# Designing an antibody Fv against GNAT10

The target is chloroplastic GCN5-related N-acetyltransferase 10 (GNAT10) from Arabidopsis thaliana.

Target sequence: CASTESLTSLTQNNAAEIELKYLVSQHGWDVRRLNRDDEDEIRRVSLVQAEAFHIPLALFDDFFFMFFQAEVLSALLYKLKNSPPDRYACLVAEQTSETETLSSSSVVGVVDVTAQTESSVLRYFPGVEEYLYVSGLAVSKSQRRKKMASTLLKACDVLCYLWGFKLLALRAYEDDAAARNLYSNAGYSVVETDPLWTSTWIGRKRRVLMSKRFS

Starting heavy chain (HC) and light chain (LC), each numbered sequentially: VH: EVQLVESGGGLVQPGGSLRLSCAASGFTFSDYYIHWVRQAPGKGLEWVAYISSSGSYTYYADSVKGRFTISADTSKNTAYLQMNSLRAEDTAVYYCAREWELPDAFDIWGQGTLVTVSS VL: DIQMTQSPSSLSASVGDRVTITCRASQSISSYLAWYQQKPGKAPKLLIYYASSLQSGVPSRFSGSRSGTDFTLTISSLQPEDFATYYCQQSYSTPYTFGQGTKVEIK

Here is the predicted structure of the unmutated complex.
Amino acid sequence: CASTESLTSLTQNNAAEIELKYLVSQHGWDVRRLNRDDEDEIRRVSLVQAEAFHIPLALFDDFFFMFFQAEVLSALLYKLKNSPPDRYACLVAEQTSETETLSSSSVVGVVDVTAQTESSVLRYFPGVEEYLYVSGLAVSKSQRRKKMASTLLKACDVLCYLWGFKLLALRAYEDDAAARNLYSNAGYSVVETDPLWTSTWIGRKRRVLMSKRFS
Amino acid sequence: EVQLVESGGGLVQPGGSLRLSCAASGFTFSDYYIHWVRQAPGKGLEWVAYISSSGSYTYYADSVKGRFTISADTSKNTAYLQMNSLRAEDTAVYYCAREWELPDAFDIWGQGTLVTVSS
Amino acid sequence: DIQMTQSPSSLSASVGDRVTITCRASQSISSYLAWYQQKPGKAPKLLIYYASSLQSGVPSRFSGSRSGTDFTLTISSLQPEDFATYYCQQSYSTPYTFGQGTKVEIK
């Protein structure tokens, strides 16, 4: 092991420690960490996220989408630059090379995993000091129902184990039955719903806190 | 009305080849993964391989990797298992089964087709 | 490869008995575990997915649970049609693997 490469070693150690190029390889999907040195990949990831969360406008939508994508890209770059490699990961899904039917620009699904200590979560879990928060799960429309989302969630489990965390948490909108079923089938259970007062304002949807414990 | 029907089983000598078919009806083939699972006489279930609904992604158990090839023809709603270099230990009833992304389990199985590898 | 160790390999029980079958994974598989019922000469039938979710059309006397890497199938009141062989199966990682099976016989 190189002794002088602490920050680079954290990134190298995570990859070397698991000895795996991919965290999960199933159902035609390879899930790995985003390559932070690949500018084209970072832009592709920001596009996948932006398309998943964009609310189309009737007029000048192309202009507003470009602005929204720029904000998503900026947030991603900030997290990549400012987070330790064992406390944040952007996980990306790409098609397995065993079937050469897709282009080399193959990232089509993403999810963020962040170590957090927010009291809004920890108050439900006595004795737990930190957890991994799953956010930004985005799958291109053409790849839905092909096991990509579930494979991304399995990779979150692997990362939780490798980083030594005992708790995964996420939030889903209360009225999004498809997402809630996906998370429930991946082993997440409802812990709490946003307070009622947060649902009384126009445009504000209530969310449910869901969690998954290990061991 | 949702069905998987296997065909193509039979008696074959060691080293021979056989192609199994799994014909699907009553559901949208492109929404599902198709698996092959085998069961040797008097023994338990052993997973063999799967193929994605588009036909683009395949995975194999180590015991058959390099000898078996799974494929699909979505226009015919049919998956295939090409079995080459057959060995006596490949003798089994071969089932095809479908898997939905949720709940990540095999909800529909065919009735099976017997493959006997014997000299 | 993830090994699924199922116990017991066989059991005999009377109609009305509570029956439990256990399955242990060789590593964490979260809750990616399914239970199947197989009667002689028939294909397996899905009973339980994601460790504890009951498949549509399956009687409520069947239930599943998880404690760490230990999984349990319970039949609360055994019926004559429940004698069969039961298999667990993990779907956490390829290759998918099955337990060796538990044969349930009626006394």

Every structure and effect described here comes from computational prediction, not from measurement.

## 1. LC Y50A and LC S91H

True or false: the variant with LC Y50A and LC S91H is predicted to bind less tightly than the starting design. False; the two fare equally poorly.

CDR-L2 loses an aromatic ring and CDR-L3 gains an imidazole. Neither design settles reliably on the target, so there are no contacts to compare. The starting design remains the parent sequence, on which the next variant is built.

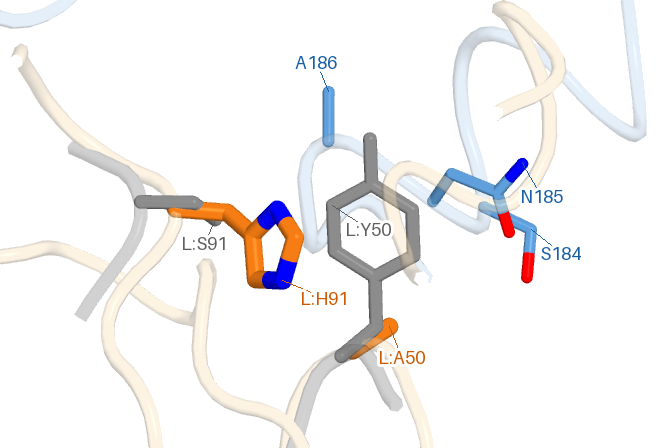
LC Y50A and LC S91H near target S184, N185 and A186, with old side chains gray, new ones orange and target residues blue. The close-ups each come from a single predicted structure, whose polar contacts are dashed; the description keeps to bonds found in a majority of the models.

## 2. HC S30D and LC Y50A

HC S30D with LC Y50A: keep or toss? Either, since predicted binding stays just as poor, but this pair is carried forward as the parent sequence.

CDR-H1 gains a negative charge and CDR-L2 loses bulk. The antibody's placement remains uncertain, so no contact argues for either substitution.

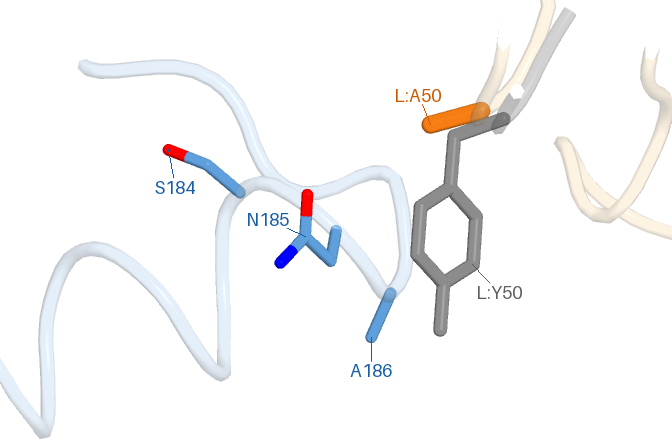
LC Y50A near target S184, N185 and A186.

## 3. HC D30S and LC S91Y

Is the variant with HC D30S and LC S91Y predicted to bind worse than the parent sequence? No, it is equally poor, and it is set aside.

Serine returns to CDR-H1 and a phenol ring enters CDR-L3. As with histidine, a larger residue at LC 91 comes without a dependable binding position.

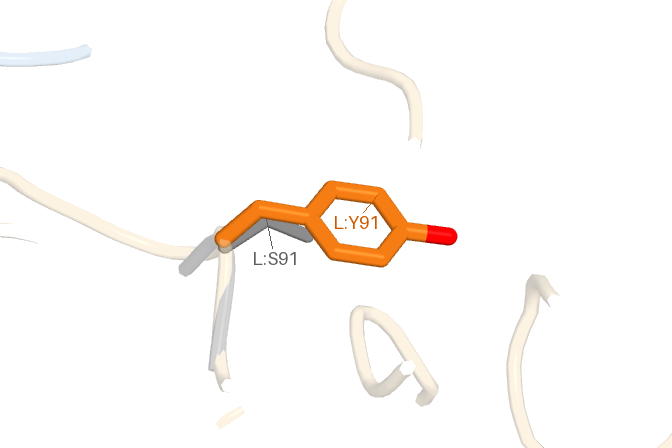
LC S91Y, with the earlier binder overlaid on the new pose and no target residue near enough to draw.

## 4. HC D30S and HC W100Y

True or false: HC D30S with HC W100Y weakens modelled binding. False; it is as poor as before, and the parent sequence stays.

Alongside the loss of the CDR-H1 charge, CDR-H3 trades an indole for a smaller, more polar phenol. Still no trustworthy interface emerges.

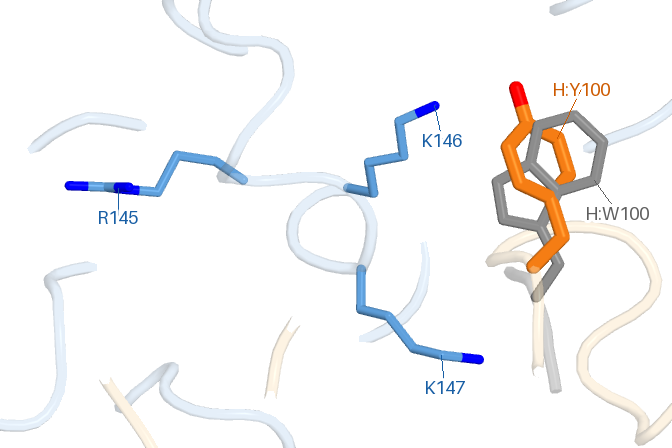
HC W100Y near target R145, K146 and K147.

## 5. HC D30S and HC S52D

HC D30S with HC S52D: keep or toss, binding-wise? Either; predicted binding is about the same, and the pair is not adopted.

In effect, a carboxylate moves from CDR-H1 to CDR-H2. The complex remains too uncertain to show a partner for it in either place.

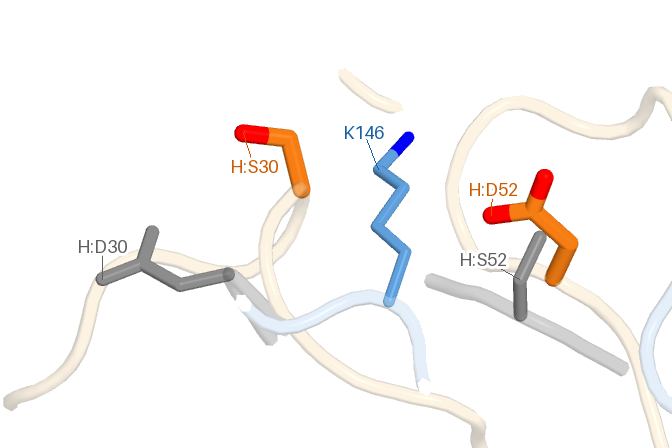
HC S52D and HC D30S, shown with target K146.

## 6. HC D30S, HC Y59S, HC E101D and LC Y92W

Is the variant with HC D30S, HC Y59S, HC E101D and LC Y92W worse at binding? No, it is predicted to be far better, and it becomes the parent sequence.

A defined interface now appears. In CDR-L3, LC W92 lies against target helix residues K154, D157, V158 and Y161, while its backbone hydrogen-bonds to target Q26 and K154. The broad indole may cover this surface better than tyrosine can.

In CDR-H3, HC D101 hydrogen-bonds to the main chain of target K147 and also engages that residue through its own backbone. Aspartate, one methylene shorter than glutamate, may let the loop sit closer. HC S30 and HC S59 make no lasting contact. HC D101 and LC W92 are thus the likelier contributors, but the four substitutions arrive together and none can claim the gain alone.

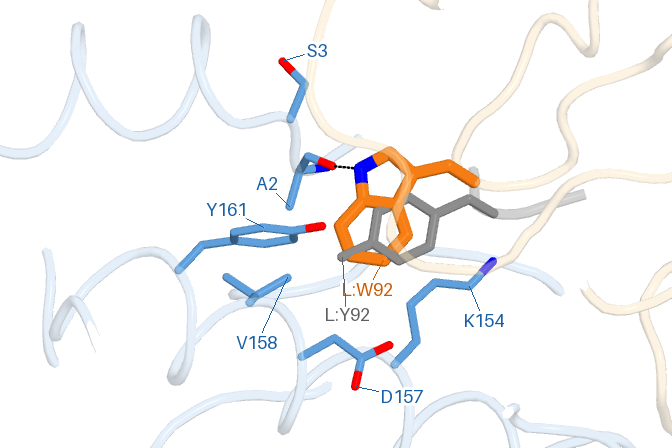
LC Y92W with target residues including K154, D157, V158 and Y161.

## 7. HC G55S and HC D104E

True or false: the variant with HC G55S and HC D104E binds less tightly than the parent sequence. False; computed binding is roughly equal, and neither substitution is retained.

In CDR-H3, HC D104 forms salt bridges with target K147 and K154. The longer E104 keeps the bridge to K154 but exchanges the other for a hydrogen bond to target S150. HC 55, in CDR-H2, has no consistent partner as either residue.

Elsewhere, HC D31 gains a salt bridge to target R145, HC Y33 lets go of target H27, and HC Y50 shifts its hydrogen bond from that histidine's backbone to its side chain. Gains and losses plausibly cancel.

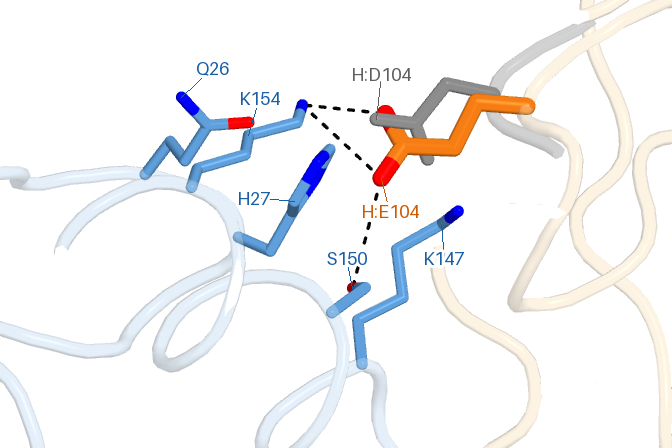
HC D104E with target Q26, H27, K147, S150 and K154.

## 8. HC D104Y

HC D104Y: keep or toss? Toss; predicted binding becomes far worse.

The aspartate pairs with target K147 and K154, whereas with tyrosine the antibody can no longer be placed reliably. This lone substitution isolates the position. Losing the negative charge beside these lysines is a likely cause, and the bulky ring may also crowd the site.

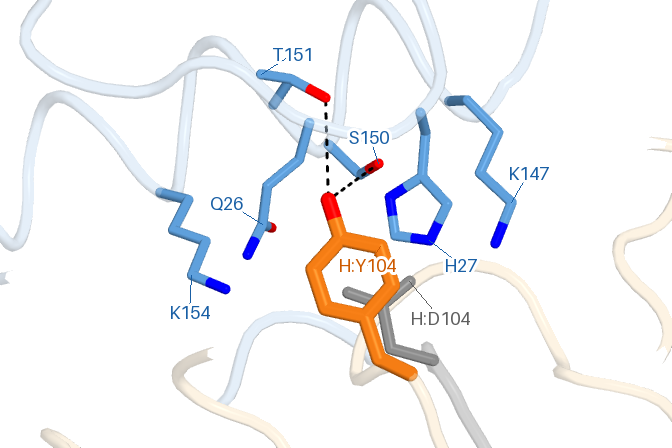
HC D104Y with target residues including H27, K147, S150 and K154.

## 9. LC A34N and LC S53Y

Is the variant with LC A34N and LC S53Y expected to bind worse? No, it is about equivalent, and the parent sequence stands.

In CDR-L2, LC S53 only grazes target S184. Tyrosine reaches farther, resting against S184 and hydrogen-bonding to the backbone of target Y188. LC 34, in CDR-L1, has no regular target partner before or after.

Meanwhile, HC Y33, W100 and D101 gain packing against target K146, but HC D101 loses its backbone bond to target K147, and HC L102 loses packing against target S150 and N185. These losses may offset the new contacts.

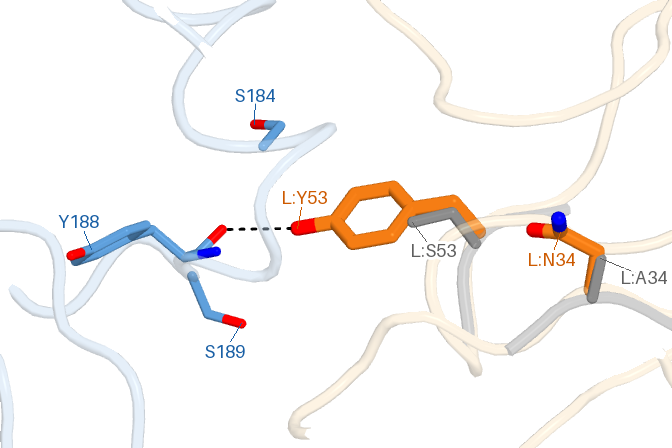
LC S53Y and LC A34N with target S184, Y188 and S189.

## 10. HC S52D and HC D104E

True or false: HC S52D with HC D104E loosens binding. False; the variant is predicted to bind slightly more tightly, and it becomes the parent sequence.

This time HC E104 preserves the salt bridges to both target K147 and K154. As in variant 7, HC Y33 releases target H27 and HC Y50 bonds to its side chain. HC 52 has no stable contact as serine or aspartate, though added negative charge might suit this basic region at a distance. The small gain cannot be assigned to either substitution.

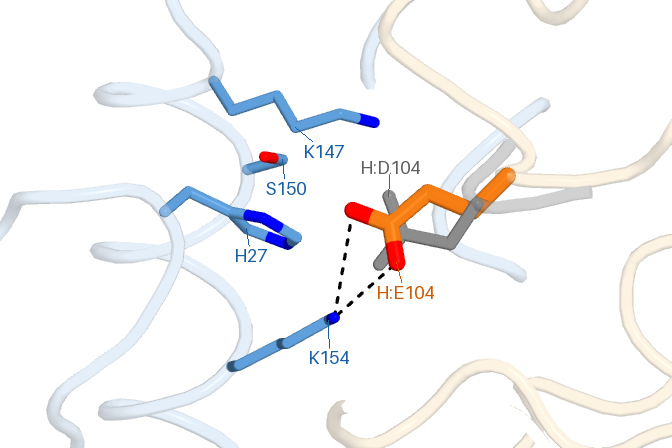
HC D104E with target H27, K147, S150 and K154.

## 11. HC S59Y and LC S53Y

HC S59Y with LC S53Y: keep or toss? Either; modelled binding hardly moves, and the parent sequence is unchanged.

LC Y53 again reaches target S184 and the Y188 backbone, where serine has no firm hold. HC 59 engages nothing consistently. HC W100 shifts its packing from target R145 to K146, which HC D101 also meets. Extra contacts need not mean tighter predicted binding.

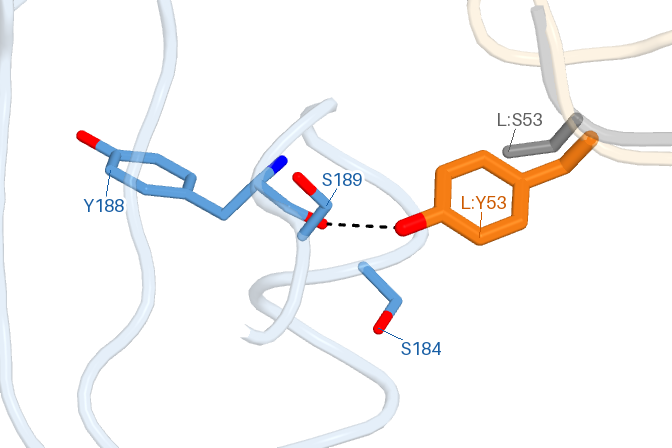
LC S53Y with target S184, Y188 and S189.

## 12. HC S59Y

Is HC S59Y alone worse for binding? No, the prediction is about equivalent, and the variant is not adopted.

Neither serine nor tyrosine at this CDR-H2 position holds on to the target, which probably explains why size matters little here.

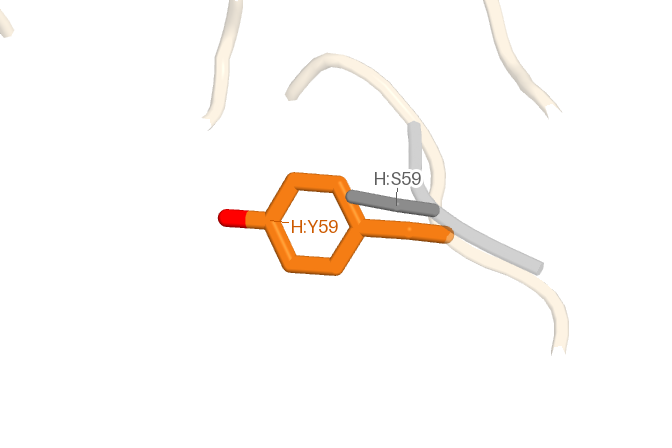
HC S59Y, with no target residue near enough to draw.

## 13. HC S59Y, LC A34N and LC S53Y

True or false: combining HC S59Y, LC A34N and LC S53Y weakens binding. False; predicted binding is slightly tighter, and all three join the parent sequence.

LC Y53 makes its familiar contacts with target S184 and Y188, and HC E104 adds a hydrogen bond to target H27. Neither HC Y59 nor LC N34 touches the target persistently.

Only LC A34N separates this design from variant 11, so the asparagine may help indirectly, perhaps by adjusting nearby loops. Yet it brings no gain in variant 9, so any benefit seems small and dependent on the surrounding sequence.

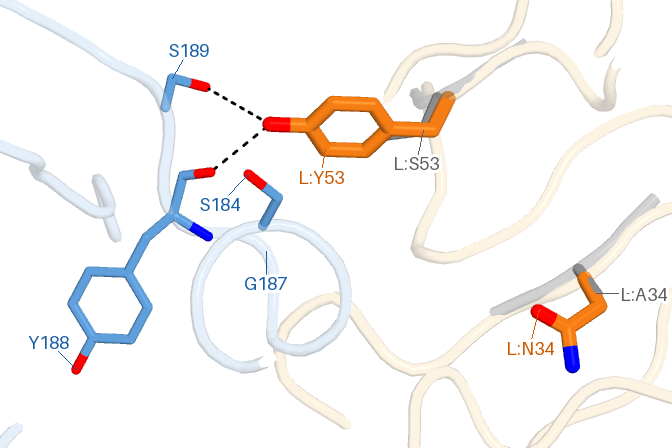
LC S53Y and LC A34N with target S184, G187, Y188 and S189.

## 14. HC D52S

HC D52S: keep or toss, binding-wise? Either; computed binding is essentially unaffected, and the aspartate stays.

Neither residue has a regular target partner, although HC Y33 loses its hydrogen bond to the target K147 backbone. The reversal suggests that charge at HC 52 contributes little in this background.

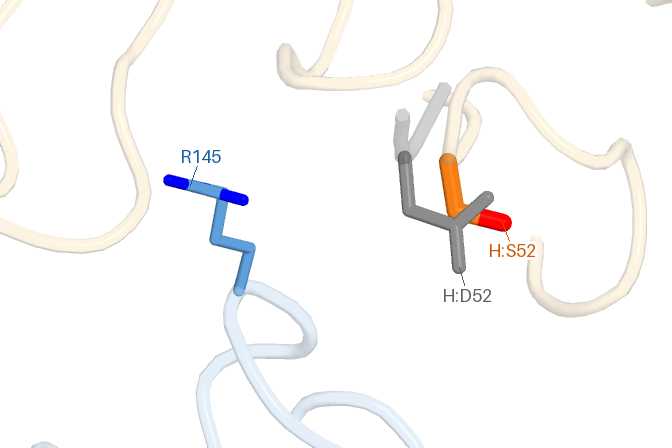
HC D52S with target R145.

## 15. HC Y32E

Is the HC Y32E variant predicted to bind worse than the parent sequence? No, it is about equivalent, and the tyrosine remains.

This CDR-H1 position makes no sustained contact as either ring or acid. HC Y33 and D101 lose contacts with target K147, while hydrogen bonds form from HC S56 to target R145 and from the HC W100 and D101 backbones to target K146 and N185, respectively. The exchange appears to balance out.

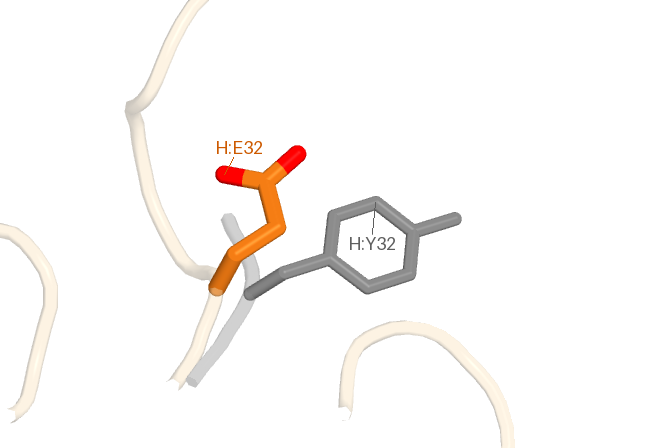
HC Y32E, with no target residue near enough to draw.

## What the predictions favor

The best design is variant 13, predicted to bind far better than the start, with a confidently modelled interface. It carries HC S52D, E101D and D104E, and LC A34N, Y50A, S53Y and Y92W.

Final sequence: VH: EVQLVESGGGLVQPGGSLRLSCAASGFTFSDYYIHWVRQAPGKGLEWVAYIDSSGSYTYYADSVKGRFTISADTSKNTAYLQMNSLRAEDTAVYYCAREWDLPEAFDIWGQGTLVTVSS VL: DIQMTQSPSSLSASVGDRVTITCRASQSISSYLNWYQQKPGKAPKLLIYAASYLQSGVPSRFSGSRSGTDFTLTISSLQPEDFATYYCQQSWSTPYTFGQGTKVEIK

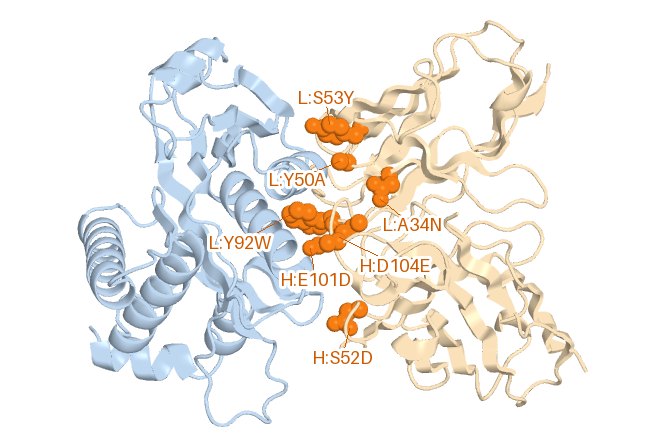
The final complex, with the target pale blue, the binder pale orange and side chains that differ from the start as orange spheres.

The predictions favor an acidic CDR-H3 facing the target's lysines. HC E99 pairs with target K147, HC D101 bonds to target S150 and the K147 backbone, and HC 104 bridges target K147 and K154 as either aspartate or glutamate.

Around these charges, they favor aromatic and nonpolar packing: LC W92 on the target helix at K154 to V158, HC L102 against target L182, N185 and A186, and HC Y50, HC Y57 and LC Y96 around target H27. Small polar LC S30 and S31 add hydrogen bonds to target K212. LC W92 and HC D101 are best kept together, since their effects are never separated.

LC Y53 extends the interface without a clear benefit of its own, and HC 32, 52 and 59 tolerate the alternatives tried. The substitution to avoid is a bulky, uncharged residue such as tyrosine in place of the acid at HC 104.